An isoleucine on one strand of the target lies where leucine and phenylalanine side chains of a nanobody binder meet. The target is a Pseudomonas ribosome hibernation-promoting factor of the HPF/YfiA family.

Target sequence: MQIEVTGRKIELTDSIREKASIAFNKLNDHYSGMKASLIFEKEKFRFRALTEYTCDKGGVYIAEAYHEDLYHAIDLACDKLRNQLSSKRTTH

Starting nanobody sequence: EVQLVESGGGLVQAGGSLRLFCAASGFTDDYGLIAWLRQAPGKRREWVAFILSGGQILYADSVKDRFTISRDNAKNTVSLQMNSLKPEDTAIYFCARTDYYDRLLWGQGTQVTVSS

Computed backbone of the complex, before any changes:
């Protein structure tokens, strides 16, 4: 699975990249994906994680989360993706 | 239940313009992100533009400065103004939104064809 991480108004560290990789690989264990993207931004008092997850079968899932803690923001966004992926609703 | 319906697609010559619309039934407020994505023949669906829940707008590099996403709160619609269209912009264009429960909702798509 290809994983892309982009930082806006924040320096991306190896720890941030590793956290994103772990979170996306957990999704991949149950929902086979070809690409996952994180656009990550530091705001004044919180972090924003915007995620996109593309499944091998062509489904695309998008989630956004905010948290005062950097790693929680990533986890929350991926939890939202997991909830969407676990739904049986068909994407077109 | 919320439904999204895209419109405004069609055939246009290269260099021309189109404006796409996404109408939402059942929304009274905007609680989530809004997205336009596209899928060209034989390609994976790719994102084009976002309006994030805080109002920040993002564009894919391939459409930056040519496309403008905007929102009309009074009509509960989102639009995508597409200028300087190229044959590579030929695709089915989809709008997507997250709702209050973070569920992802899709429209059925509208075809845009750009002829040389």
């Amino acid at each position: 699975m290809q994983i892309e991480v982009t930082g806006r108004k924040i320096e991306l560290t190896d720890s941030i990249r590793e956290k994103a990789s772990i979170a996306f690989n957990k999704l991949n264990d149950h929902y086979s994906g070809m690409k996952a993207s994180l656009i990550f931004e530091k705001e004044k008092f919180r972090f924003r994680a915007l995620t996109e997850y593309t499944c091998d079968k062509g489904g695309v899932y998008i989630a956004e989360a905010y948290h005062e803690d950097l790693y929680h923001a990533i986890d929350l966004a991926c939890d939202k993706l997991r909830n969407q992926l676990s739904s049986k609703r068909t994407t077109h | 239940e919320v439904q999204l319906v895209e419109s405004g697609g069609g055939l246009v010559q290269a260099g021309g313009s189109l404006r796409l619309f996404c109408a939402a039934s059942g929304f009274t407020d905007d609680y989530g992100l809004i997205a336009w994505l596209r899928q060209a023949p034989g390609k994976r669906r790719e994102w084009v533009a976002f309006i994030l829940s805080g109002g920040q707008i993002l564009y894919a590099d391939s459409v930056k400065d040519r496309f403008t996403i905007s929102r009309d709160n009074a009509k509960n619609t989102v639009s995508l103004q597409m200028n300087s269209l190229k044959p590579e912009d030929t695709a089915i264009y989809f709008c997507a939104r997250t709702d209050y429960y973070d569920r992802l909702l899709w429209g059925q798509g509208t075809q845009v064809t750009v002829s040389s």

Every structure and every effect on binding here is computed, not measured. Numbering runs sequentially along each chain, without an antibody scheme. Each candidate is made from and compared with the template, the best design so far.

Is the interaction with the target likely to be reinforced by L33->T/L52->N? No, it is likely to be severely undermined. In the template, the binder's L33 in CDR1 rests on target I62, while its L52 in CDR2 lies against target R48, L50 and E64. The candidate cannot be placed reliably on the target. Both substitutions trade hydrophobic surface for polar groups, and either could be responsible.

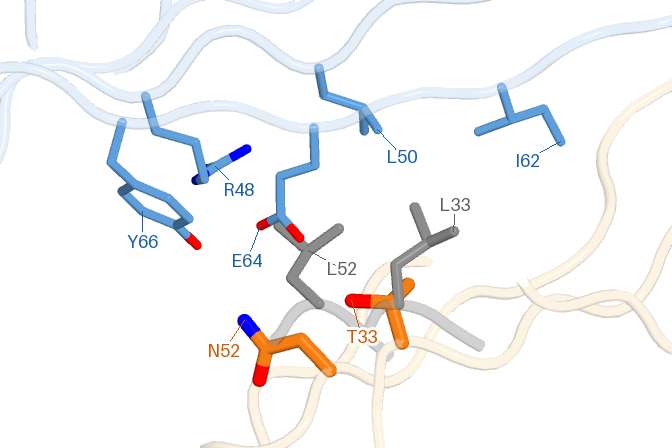
L33->T/L52->N overlaid on the template's pose near target R48, L50, I62 and E64, with old side chains gray, new ones orange and target residues blue. The close-ups each come from a single predicted structure, whose polar contacts are dashed; only those that persist from model to model count as bonds in the text.

Does L33->A strengthen binding to the target? No, predicted binding gets far weaker, and no dependable arrangement of the complex emerges. Alanine's lone methyl group is probably too short to replace leucine against target I62.

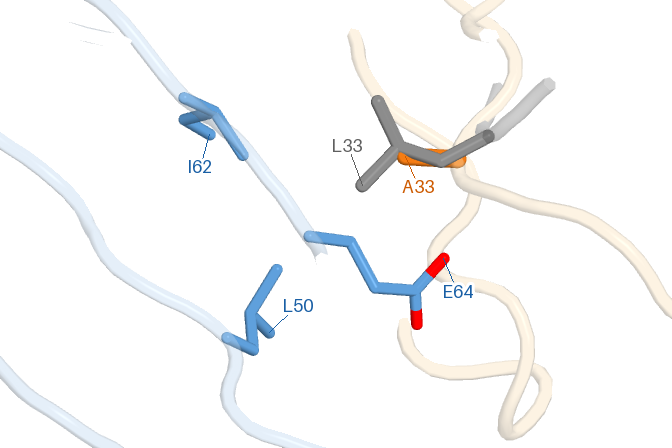
L33->A beside target L50, I62 and E64.

Does L33->T alone weaken the interaction? Yes, it greatly weakens the modelled interaction and leaves the binder's position uncertain. Threonine is shorter than leucine and carries a hydroxyl, presumably a poor match for target I62. This substitution does harm even with the binder's L52 intact.

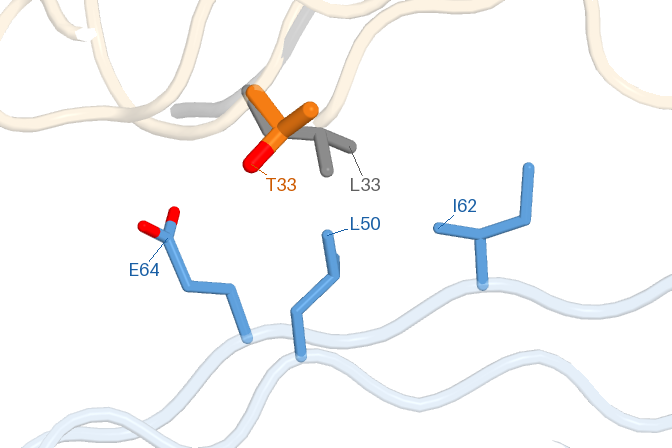
L33->T overlaid on the template's pose, with target L50, I62 and E64.

Is L33->I/L104->E likely to reinforce the interaction? No, a large loss is predicted, with no trustworthy docking. Isoleucine stays hydrophobic but branches nearer the backbone, which may fit target I62 poorly. Glutamate brings a charge where the binder's L104, in CDR3, lies against target Y61. The two effects cannot be separated.

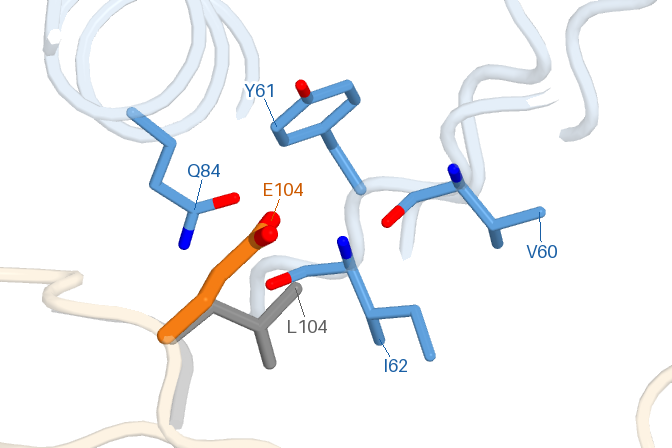
L104->E overlaid on the template's pose, with target V60, Y61, I62 and Q84.

Does F50->W/S53->D strengthen binding? No, computed binding gets much weaker, and the candidate's contacts are unresolved. In the template's CDR2, F50 covers target L50 and I62, and S53 hydrogen bonds to target E64 and Y66. Aspartate could repel E64, and tryptophan may be an awkward fit.

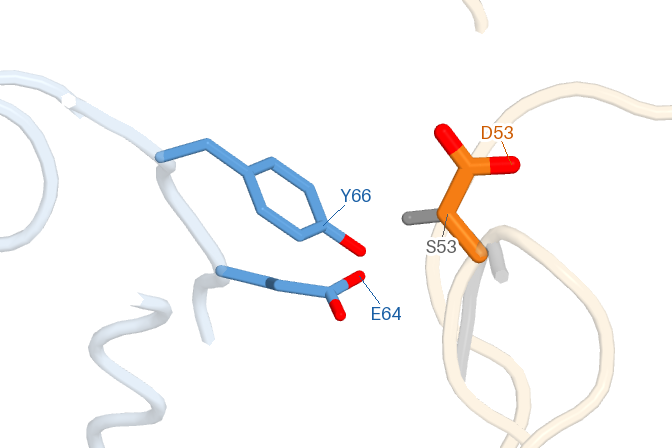
S53->D beside target E64 and Y66.

Does F50->W by itself weaken the interaction? Yes, the predicted interaction is weaker. The larger ring keeps target L50 but loses I62, as does the binder's framework residue L37. A new contact between binder R103 and target R89 apparently does not compensate. The loss is milder than with S53->D included, which suggests that the aspartate adds harm of its own.

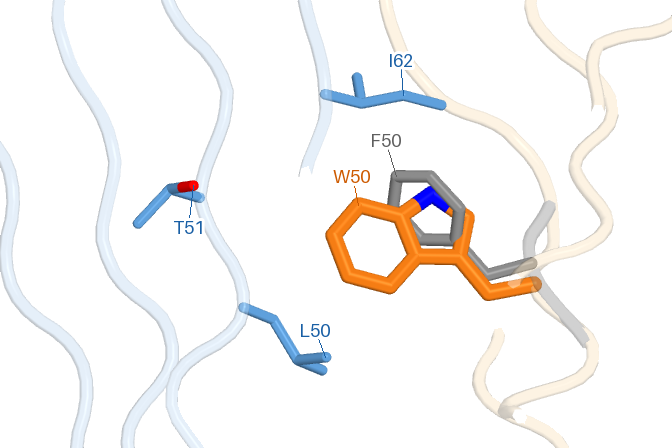
F50->W beside target L50, T51 and I62.

Is the interaction likely to be reinforced by L52->I? No, it is expected to be undermined. Isoleucine still meets target R48 and L50 but no longer E64. Elsewhere, binder L33 reaches target L50, binder W47 reaches target E52, and binder S53 adds a backbone hydrogen bond to target Y66. Given these gains, the contacts do not readily explain the decline.

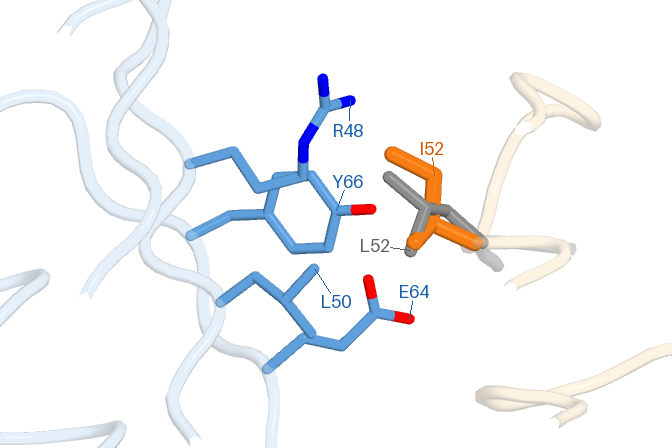
L52->I beside target R48, L50, E64 and Y66.

Does F50->V/L58->W strengthen binding? No, predicted binding stays about the same, so the starting design remains the template. Valine only grazes target L50, and both it and binder L37 are out of contact with I62. Where binder L58 touches only target R8, tryptophan spreads across R8, I39, E41, R48 and L50 and hydrogen bonds to E41. Among other shifts, binder Q56 loses its hydrogen bond to target R48. The larger side chain may offset the smaller one, though neither is tested alone.

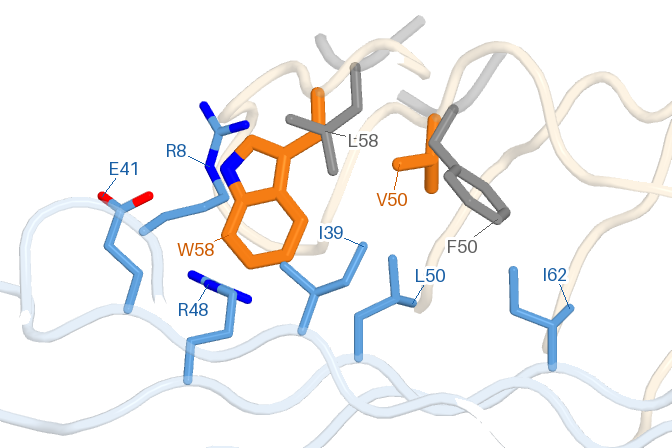
F50->V/L58->W among target R8, I39, E41, R48, L50 and I62.

Does L58->R weaken the interaction? Yes, the computed interaction is far weaker, with no credible binding geometry. Leucine can lie along the hydrocarbon stem of target R8, whereas arginine brings a positive charge toward R8 and nearby R48, so repulsion is a plausible cause.

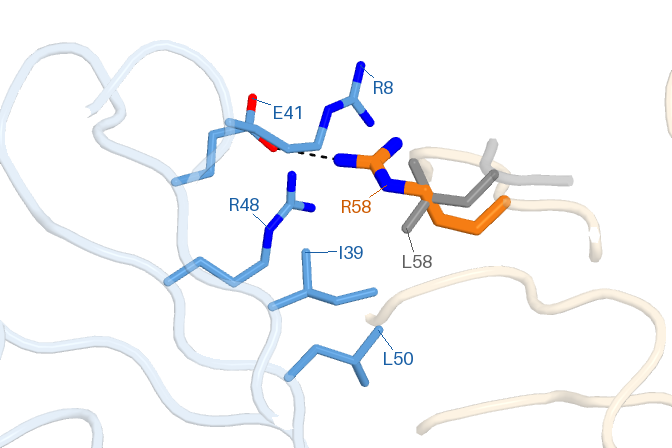
L58->R among target R8, I39, E41, R48 and L50.

Is the interaction likely to be reinforced by F50->Y/Q56->D? Yes, it is predicted to be reinforced, and this candidate becomes the template. Tyrosine preserves the ring's contacts with target L50 and I62 and adds a hydrogen bond to target E52. At binder position 56, glutamine's hydrogen bonds to target E41 and R48 give way to a salt bridge with R48, although the aspartate also sits near the target's negatively charged E41 and E43. Binder L58 picks up target I39 as well. The gain belongs to the pair, since neither substitution is isolated.

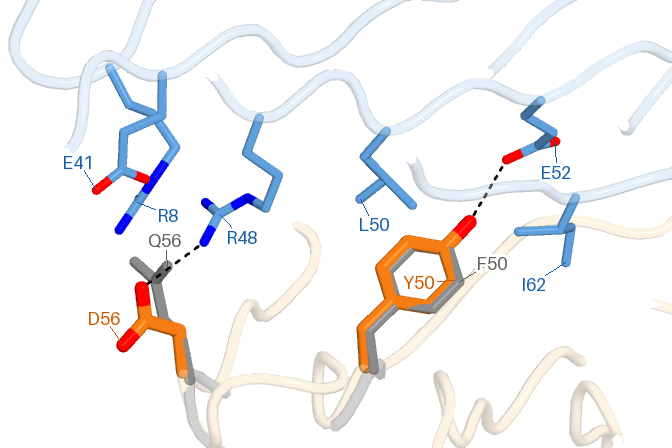
F50->Y/Q56->D among target E41, R48, L50, E52 and I62.

Does L52->F strengthen binding? Yes, it strengthens predicted binding and joins Y50 and D56 in the template. Phenylalanine keeps target R48 and L50 and gives up E64, while binder L33 now reaches target L50 and E64. Isoleucine touches the same two residues in the earlier template and fares worse, so the benefit may come from shape, with a flat ring better suited to lying against arginine and leucine.

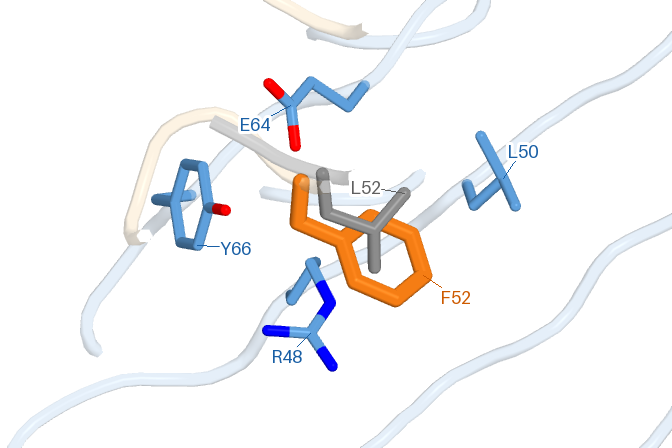
L52->F beside target R48, L50, E64 and Y66.

Does L33->R weaken the interaction? Yes, the modelled interaction weakens sharply, and the binder finds no convincing placement. Its L33 now nestles among target L50, I62 and E64. Arginine could in principle pair with the glutamate, but a long, charged side chain probably cannot settle into this largely hydrophobic spot.

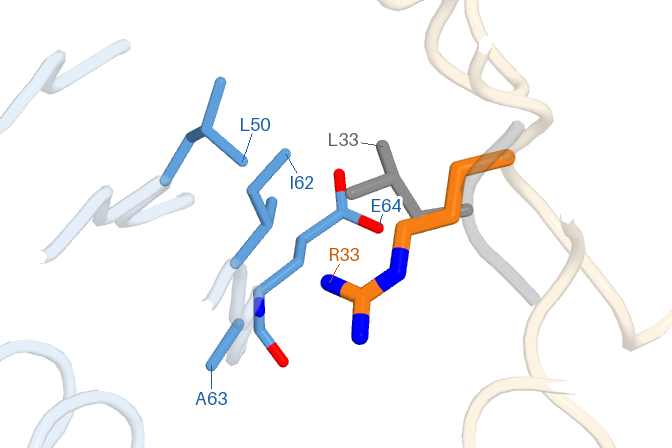
L33->R beside target L50, I62, A63 and E64.

Is S53->Y/D56->Q likely to reinforce the interaction? No, it is expected to be badly undermined, and the resulting complex is too uncertain to read. Tyrosine is probably too bulky to reproduce serine's hydrogen bonds to target E64 and Y66. Glutamine removes the charge that pairs with target R48, but the starting design accommodates it, which casts more suspicion on the tyrosine.

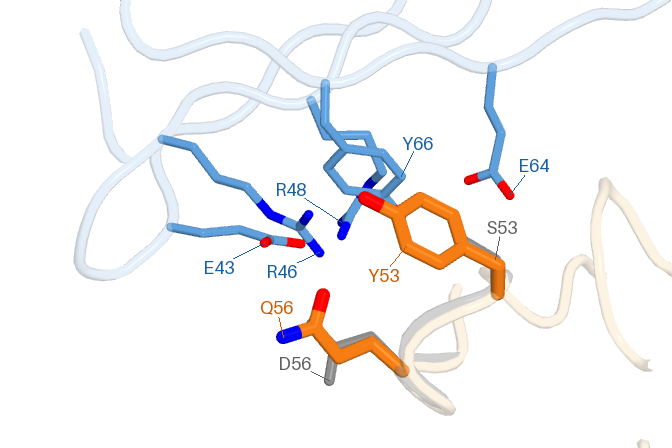
S53->Y/D56->Q overlaid on the template's pose, with target E43, R48, E64 and Y66.

Does S53->G strengthen binding? No, predicted binding gets weaker. Glycine retains the backbone hydrogen bond to target E64, but the side-chain bonds to E64 and Y66 disappear. Small size thus seems insufficient here without serine's hydroxyl.

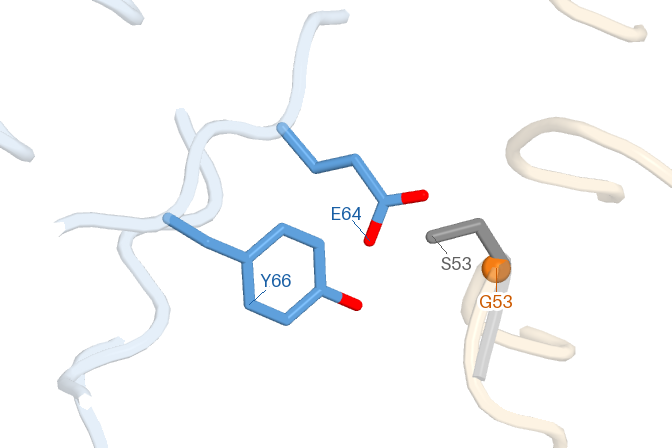
S53->G beside target E64 and Y66.

Does F52->W/L104->R weaken the interaction? Yes, it weakens the computed interaction greatly, leaving no reliable picture of the contacts. Tryptophan may overfill the space over target R48 and L50, while arginine replaces a compact hydrophobic partner of target Y61 with a charged one. Either or both could explain the loss.

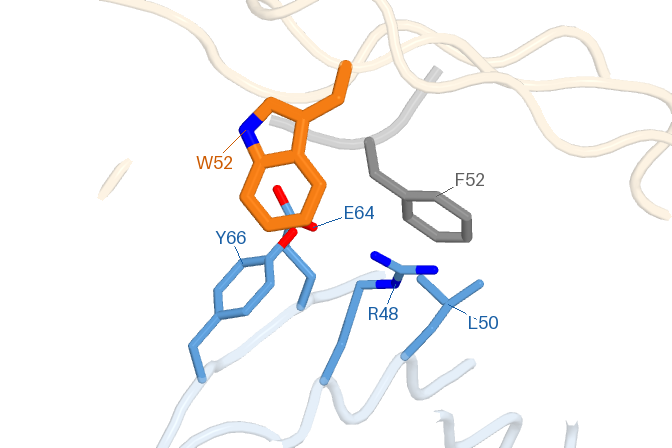
F52->W overlaid on the template's pose, with target R48, L50, E64 and Y66.

Is the interaction likely to be reinforced by Y50->H/L104->E? No, the prediction is a steep loss, with no settled orientation for the binder. Histidine offers target L50 and I62 a smaller, more polar ring, and glutamate puts a charge beside target Y61. Their separate costs are unknown.

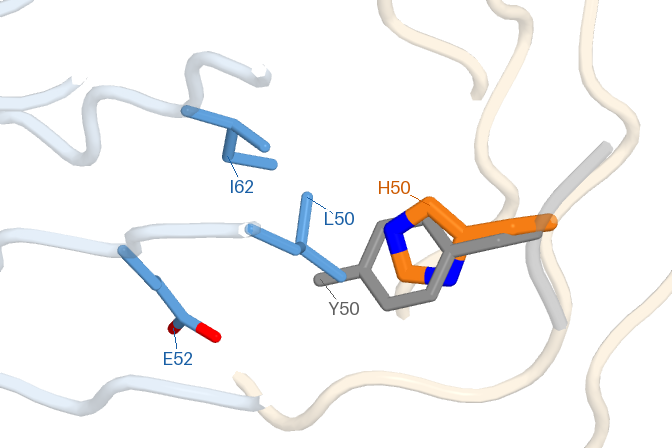
Y50->H overlaid on the template's pose, with target L50, E52 and I62.

Which design comes out best overall? It is the one carrying F50->Y/L52->F/Q56->D, all in CDR2. It is predicted to bind far better than the start, and its interface is modelled with confidence.

Final nanobody sequence: EVQLVESGGGLVQAGGSLRLFCAASGFTDDYGLIAWLRQAPGKRREWVAYIFSGGDILYADSVKDRFTISRDNAKNTVSLQMNSLKPEDTAIYFCARTDYYDRLLWGQGTQVTVSS

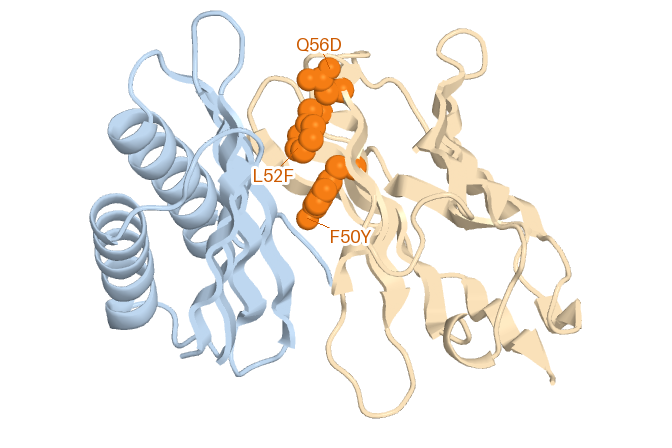
The whole final complex, with the target pale blue, the binder pale orange and the side chains of Y50, F52 and D56 as orange spheres.

What does this target want from a binder? The predictions favor close hydrophobic cover of its strand residues L50 and I62, with polar partners around them. At binder position 33 that means leucine, since alanine, threonine and arginine each fare far worse. Position 50 does best with tyrosine, seen only after a joint change with D56, and its hydrogen bond to target E52 is absent from the final model. Tryptophan there falls below phenylalanine, while valine is tolerated in the company of W58. At position 52, phenylalanine is favored over leucine, and leucine over isoleucine.

Around this core, the predictions favor serine at 53 for hydrogen bonds to target E64 and Y66, aspartate at 56 facing target R48, and an uncharged, hydrophobic side chain at 58 beside target R8 and I39. In CDR3, D102 forms a salt bridge with target K80 and L104 rests on target Y61, while the binder's framework residues L37, W47 and W106 add cover over target I39, V60 and I62. Of these supporting positions, only 104 is varied.

The predictions disfavor arginine at 58 and losing the hydroxyl at 53. Bulk or negative charge at 53, histidine at 50, tryptophan at 52 and either charge at 104 also look unfavorable, though that evidence comes only from paired substitutions.